The target was a plasmid stabilization protein from Roseobacteraceae.

Target sequence: MTDLTINLPDDLHARLVLVAAAGGIDPEKLVRQILAVRVGVNRSSKEDPFSSVLLRNRPEDLLDLARTKPVFIRDVDHGDFVIVAQERYNDGSAPE

Starting minibinder sequence: SEDEKTEEEAEILRNAIRSYTGDLESYKNKLLNIIAEFIDDLKKKQRKYERTGSGSRAARRRVKRRIRRLEKLEKLVDEIVPEVIKERQ

All structures and outcomes described here were computed with a structural model, so they are plausible predictions that no measurement has verified.

## Mutant 1

Given I12→V, L13→Q and K30→M, the binder was predicted to bind far worse than the starting design. In its first helix, I12 had rested against target A21, G24, I25 and P27, while L13 grazed target V17 and L18. In its second helix, K30 had met target D10. The mutant could not be placed reliably on the target, leaving no contacts to explain the loss, and it was discarded.

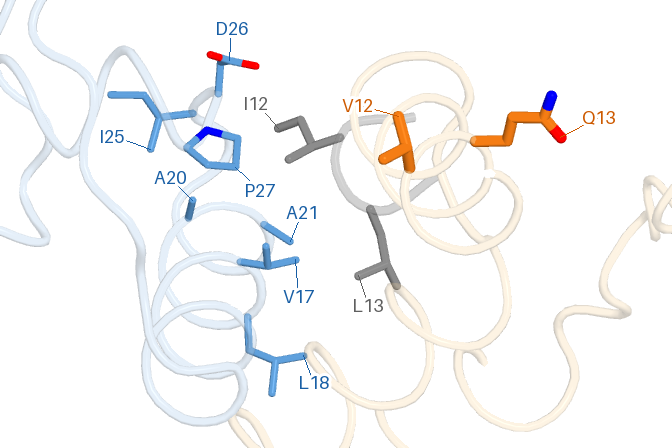
I12→V and L13→Q overlaid on the earlier pose near target V17, L18, A21 and I25, with old side chains gray, new ones orange and target residues blue. These views use one predicted model apiece and draw its polar contacts as dashes; only those that persist from model to model count as bonds in the text.

## Mutant 2

In predicted binding, the I12→V, Y27→K mutant was impaired. Binder V12 kept much of the isoleucine's patch, trading target G24 for A20. In the second helix, K27 preserved the tyrosine's hydrogen bond to target H13 and added one to the backbone of target D10, but lost the ring's packing against H13 and A14. That packing may matter, although neither edit was tested alone. Neither was kept.

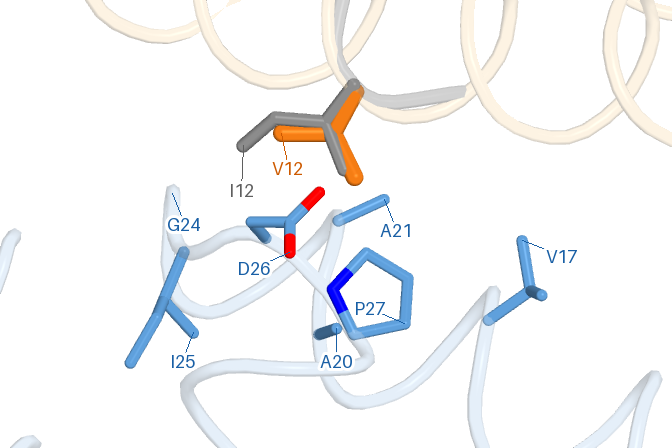
I12→V beside target A20, A21, G24, I25 and P27.

## Mutant 3

With I34→D, modelled binding dropped. From the binder's second helix, I34 had covered target A14, R15 and L18. Aspartate formed a salt bridge with R15 but let go of A14 and L18, and binder L31 and L73 also lost L18, though F38 gained it. The charge pair apparently could not repay the loss of nonpolar packing, and the starting design remained the best so far.

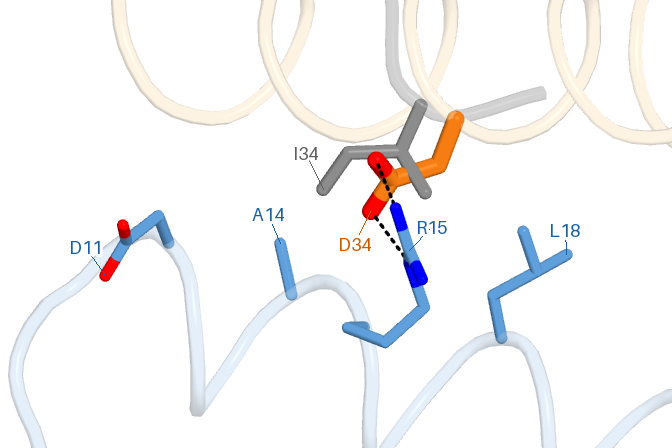
I34→D among target D11, A14, R15 and L18.

## Mutant 4

The next mutant carried L13→A and D78→N; its predicted affinity increased relative to the best design so far. Binder A13 only brushed target V17, and binder position 78, in the third helix, had no lasting contact before or after. Elsewhere, binder E9 gained target A21 and binder F38 gained target L18, while binder R65 and L73 lost their contacts. A shift in seating may have helped, but the cause was unclear. Both edits were carried forward.

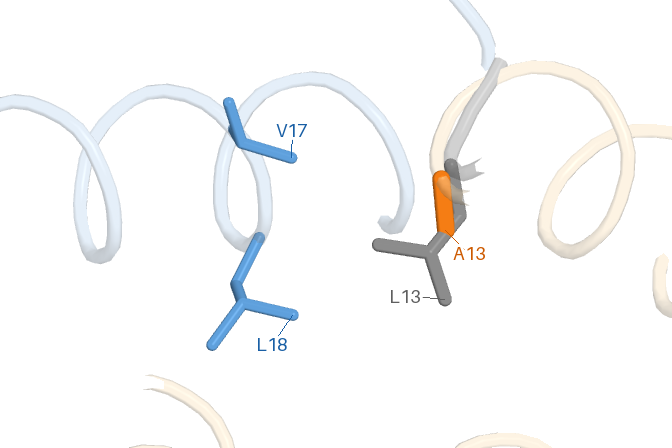
L13→A near target V17 and L18.

## Mutant 5

Given A16→Q, I34→L and R62→Q, the binder was expected to bind far worse. Binder A16 had sat against target V17, binder I34 against target A14, R15 and L18, and the third helix's R62 against target D77 and H78, hydrogen bonding to the histidine. With no trustworthy model of the new complex, the damage could not be traced to one edit. All were dropped.

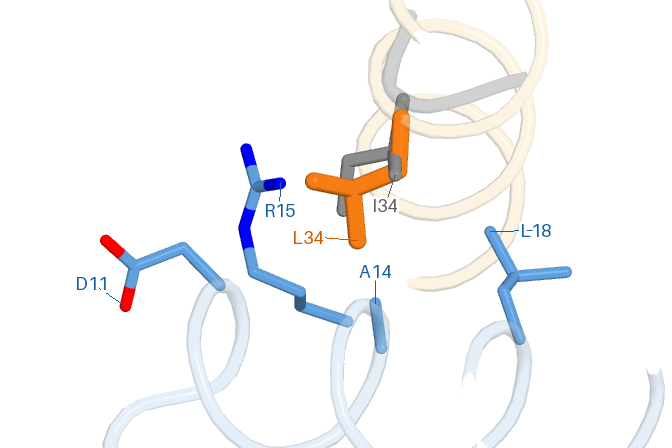
I34→L overlaid on the earlier pose, beside target D11, A14, R15 and L18.

## Mutant 6

Binding-wise, the R62→E mutant was predicted to be impaired. The binder lost the arginine's packing against the target loop at D77 and H78, along with its hydrogen bond to H78. Glutamate instead brought a negative charge close to D77. Repulsion and lost contact probably both contributed, and arginine stayed.

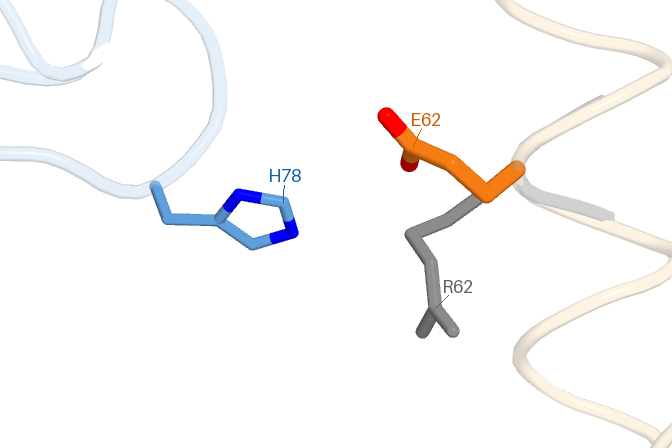
R62→E near target H78, with the old binder overlaid on the new pose.

## Mutant 7

With K30→L, F38→I and R66→I, computed binding dropped. Binder L30 kept the lysine's contacts with target D10 and D11 and added A14. However, binder I38 no longer reached target L18, and binder I66 could not replace the arginine's salt bridge to target D77. Binder R62 also lost target H78. These losses plausibly outweighed the added packing, and the set was discarded.

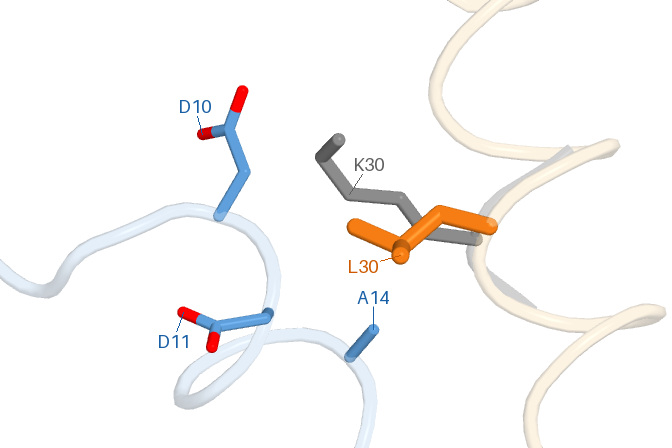
K30→L beside target D10, D11 and A14.

## Mutant 8

This mutant combined I35→F and F38→Y in the second helix; its predicted affinity fell far below that of the best design so far. Both positions still touched target L18, and the tyrosine added a hydrogen bond to target R56, while binder L31 moved from target L18 to V17. The larger side chains may have crowded L18, but the contacts did not explain so large a loss. Neither edit was kept.

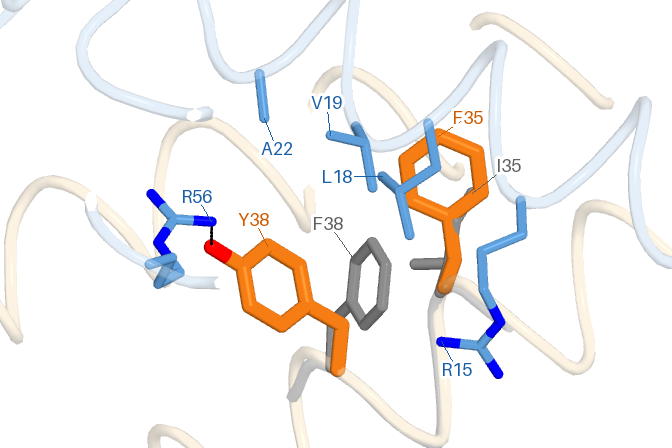
I35→F and F38→Y with target R15, L18, V19, A22 and R56.

## Mutant 9

Given A16→E and E37→I, the binder was predicted to bind worse. Binder E16 stayed against target V17, reached P27 and hydrogen bonded to H13. In the second helix, I37 gave up the glutamate's salt bridge to target R15 and found no stable partner. Either that lost pair or the cost of placing a carboxylate against nonpolar residues could have been responsible. Both edits were dropped.

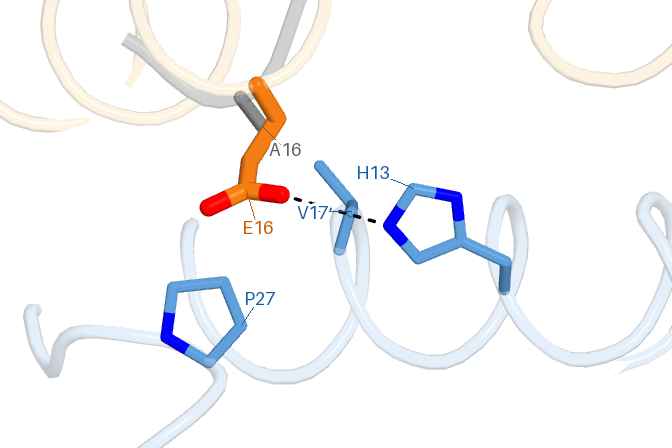
A16→E beside target H13, V17 and P27.

## Mutant 10

In modelled binding, the K5→W, Y20→K mutant was severely impaired. Binder K5 had tied the first helix to a target loop through a hydrogen bond to the V76 backbone and a salt bridge with D77. Tryptophan abandoned both and lay against target A21, which binder E9 and I12 no longer touched. In a binder loop, K20 exchanged the tyrosine's hydrogen bond to target D10 for a salt bridge. Disruption along the first helix was a plausible cause, and the mutant was discarded.

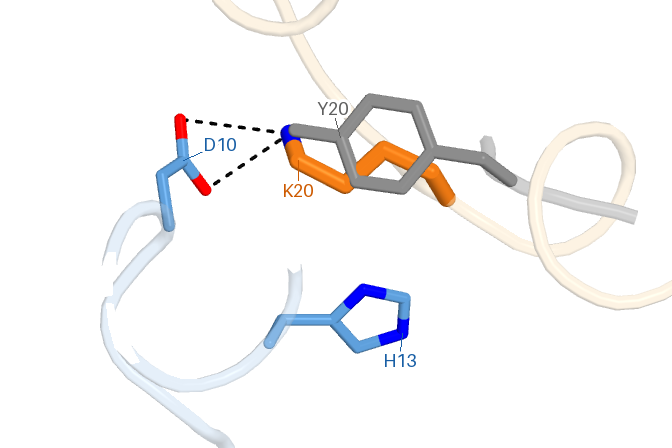
Y20→K near target D10 and H13.

## Mutant 11

With I34→F, I35→A and E37→Q, predicted binding dropped steeply. Binder F34 kept target R15 and L18 but exchanged A14 for V19. Binder A35 scarcely reached L18, binder F38 lost it, and neutral Q37 gave up the salt bridge to R15. The second helix probably lost both nonpolar cover and charge pairing, although no single edit could be blamed. None was retained.

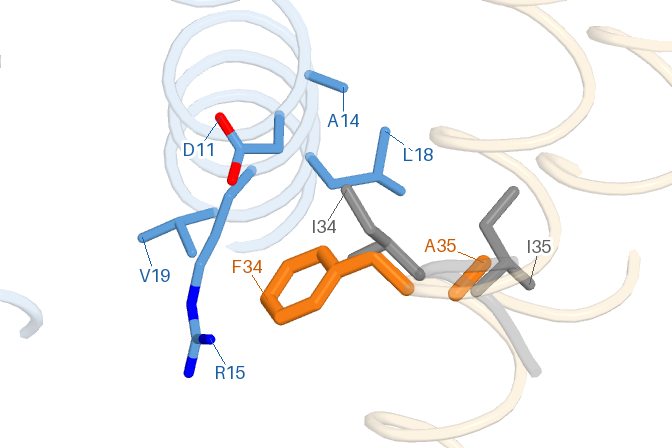
I34→F and I35→A along target A14, R15, L18 and V19.

## Mutant 12

Here the binder carried K30→L alone; its computed affinity increased over the best design so far. Leucine lay against target D10 and D11 just as lysine had, so the contacts did not explain the gain. Its shorter, less flexible side chain may have settled there more readily. The result suggested that mutant 7 had suffered from F38→I, R66→I or both. K30→L was carried forward.

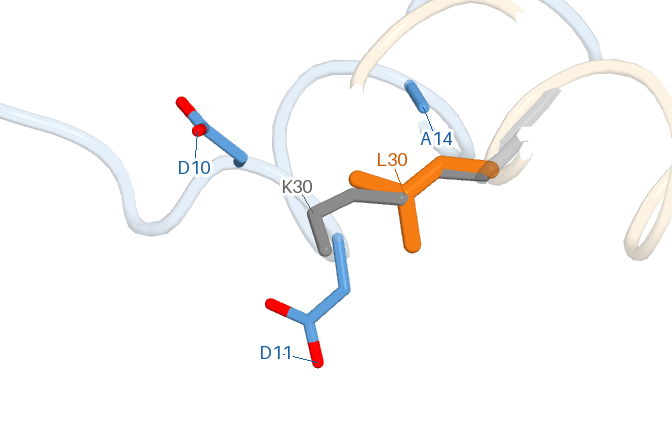
K30→L against target D10 and D11, with A14 also shown.

## Mutant 13

Given E9→Y and L30→M, the binder was expected to bind worse. In the first helix, Y9 kept target A21 and added packing and a backbone hydrogen bond at A22. Meanwhile binder M30 lost target D11, and binder K5 lost its salt bridge to target D77, although binder R65 gained one. The new contacts apparently did not cover the losses, and both edits were dropped.

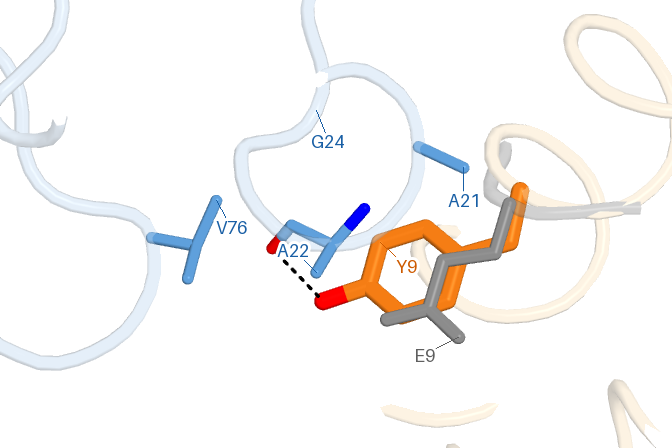
E9→Y near target A21, A22, G24 and V76.

## Mutant 14

Binding-wise, the K5→D, A16→E, R62→K mutant was predicted to be greatly impaired. Binder D5 only grazed target V76, K62 made no lasting contact, and R66 lost its salt bridge to target D77, though binder R65 formed one. Binder E16 again met target H13, V17 and P27, but now also lay near the negative charge of target D26. A loosened hold on the target loop, together with repulsion, could explain the decline. The set was discarded.

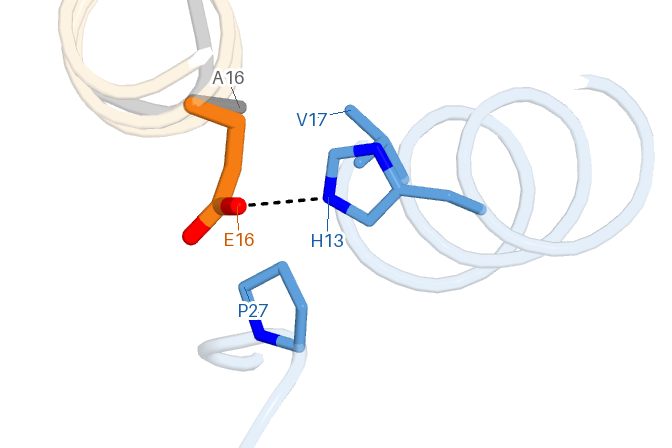
A16→E with target H13, V17 and P27.

## Mutant 15

With E9→A, A13→I and I80→L, modelled binding rose. Binder A9 kept its contact with target A21 without bringing a charge to it. Binder I13 settled against target L18 and A21, whereas alanine had only brushed V17. Binder position 80, in the third helix, had no stable target contact in either form. A better nonpolar fit along the first helix was the likeliest explanation, though the edits were not separated. All three were carried forward.

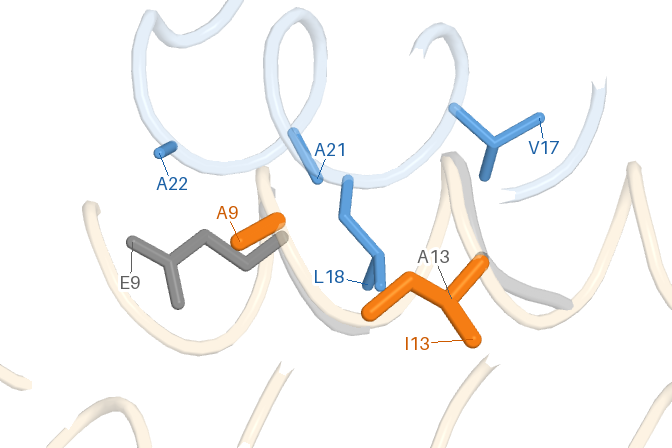
A13→I and E9→A beside target V17, L18, A21 and A22.

## Mutant 16

This mutant carried K5→V, I34→F and R62→N; its predicted affinity roughly matched the best design so far. Binder V5 and N62 still touched target V76 and D77, respectively, but the polar bonds from binder positions 5, 62 and 66 to that loop disappeared. Binder F34 kept target A14, R15 and L18 and added D11. Broader packing may have offset the losses, and phenylalanine here was evidently tolerable in some settings. The edits were not adopted.

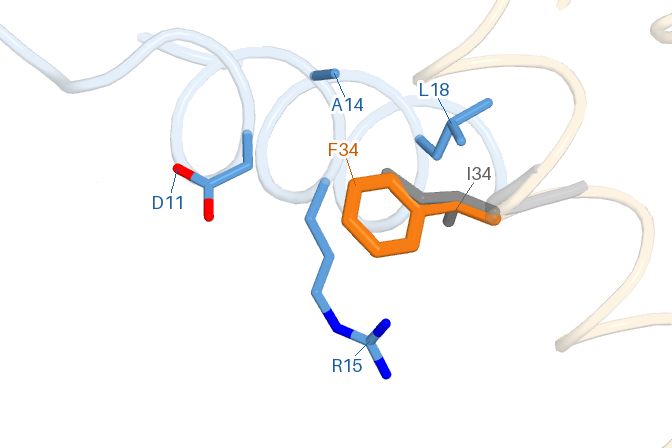
I34→F among target D11, A14, R15 and L18.

## Mutant 17

Given A9→S and I34→T, the binder was predicted to bind worse. Binder S9 added a hydrogen bond to the backbone of target A21, but binder T34 lost target A14, and binder K5 lost its salt bridge to target D77. As with aspartate, a smaller, more polar residue at position 34 may have covered the target helix poorly, although serine could have shared the blame. Neither edit was kept.

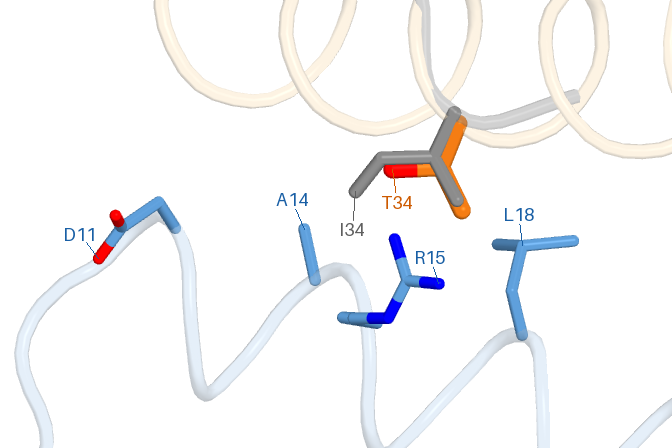
I34→T beside target D11, A14, R15 and L18.

## The resulting design

The best design overall was mutant 15, which was predicted to bind far better than the start and differed from it by E9→A, L13→I, K30→L, D78→N and I80→L.

Final sequence: SEDEKTEEAAEIIRNAIRSYTGDLESYKNLLLNIIAEFIDDLKKKQRKYERTGSGSRAARRRVKRRIRRLEKLEKLVNELVPEVIKERQ

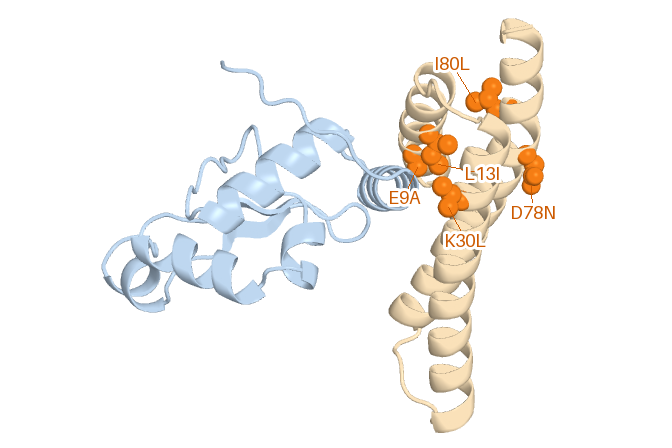
The final complex, with the target pale blue, the binder pale orange and side chains that differ from the start as orange spheres.

## What the target wanted

The predictions favored nonpolar cover over the target helix bearing A14, V17, L18 and A21. Binder A9, I12, I13 and A16 supplied it from the first helix, and L31, I34, I35 and F38 from the second. Position 34 suited a sizeable hydrophobic residue that reached target A14. At position 30, leucine outperformed lysine despite facing the acidic target D10 and D11.

Around this core, the favored design kept polar anchors: binder Y20 and Y27 hydrogen bonded to target D10 and H13, and acidic E37 paired with target R15. The binder's basic K5, R62, R66 and R69 engaged the target loop from V76 to H78, although mutant 16 suggested that some of this grip could be traded for packing.

The clearest things to avoid were acidic residues at binder positions 34 and 62, each unfavorable on its own. Less certainly, since the edits came in groups, the predictions disfavored larger polar residues at 16, methionine at 30, loss of the acid at 37 and replacement of I35 or F38. A new hydrogen bond or salt bridge was no assurance of better predicted binding when existing packing was lost with it.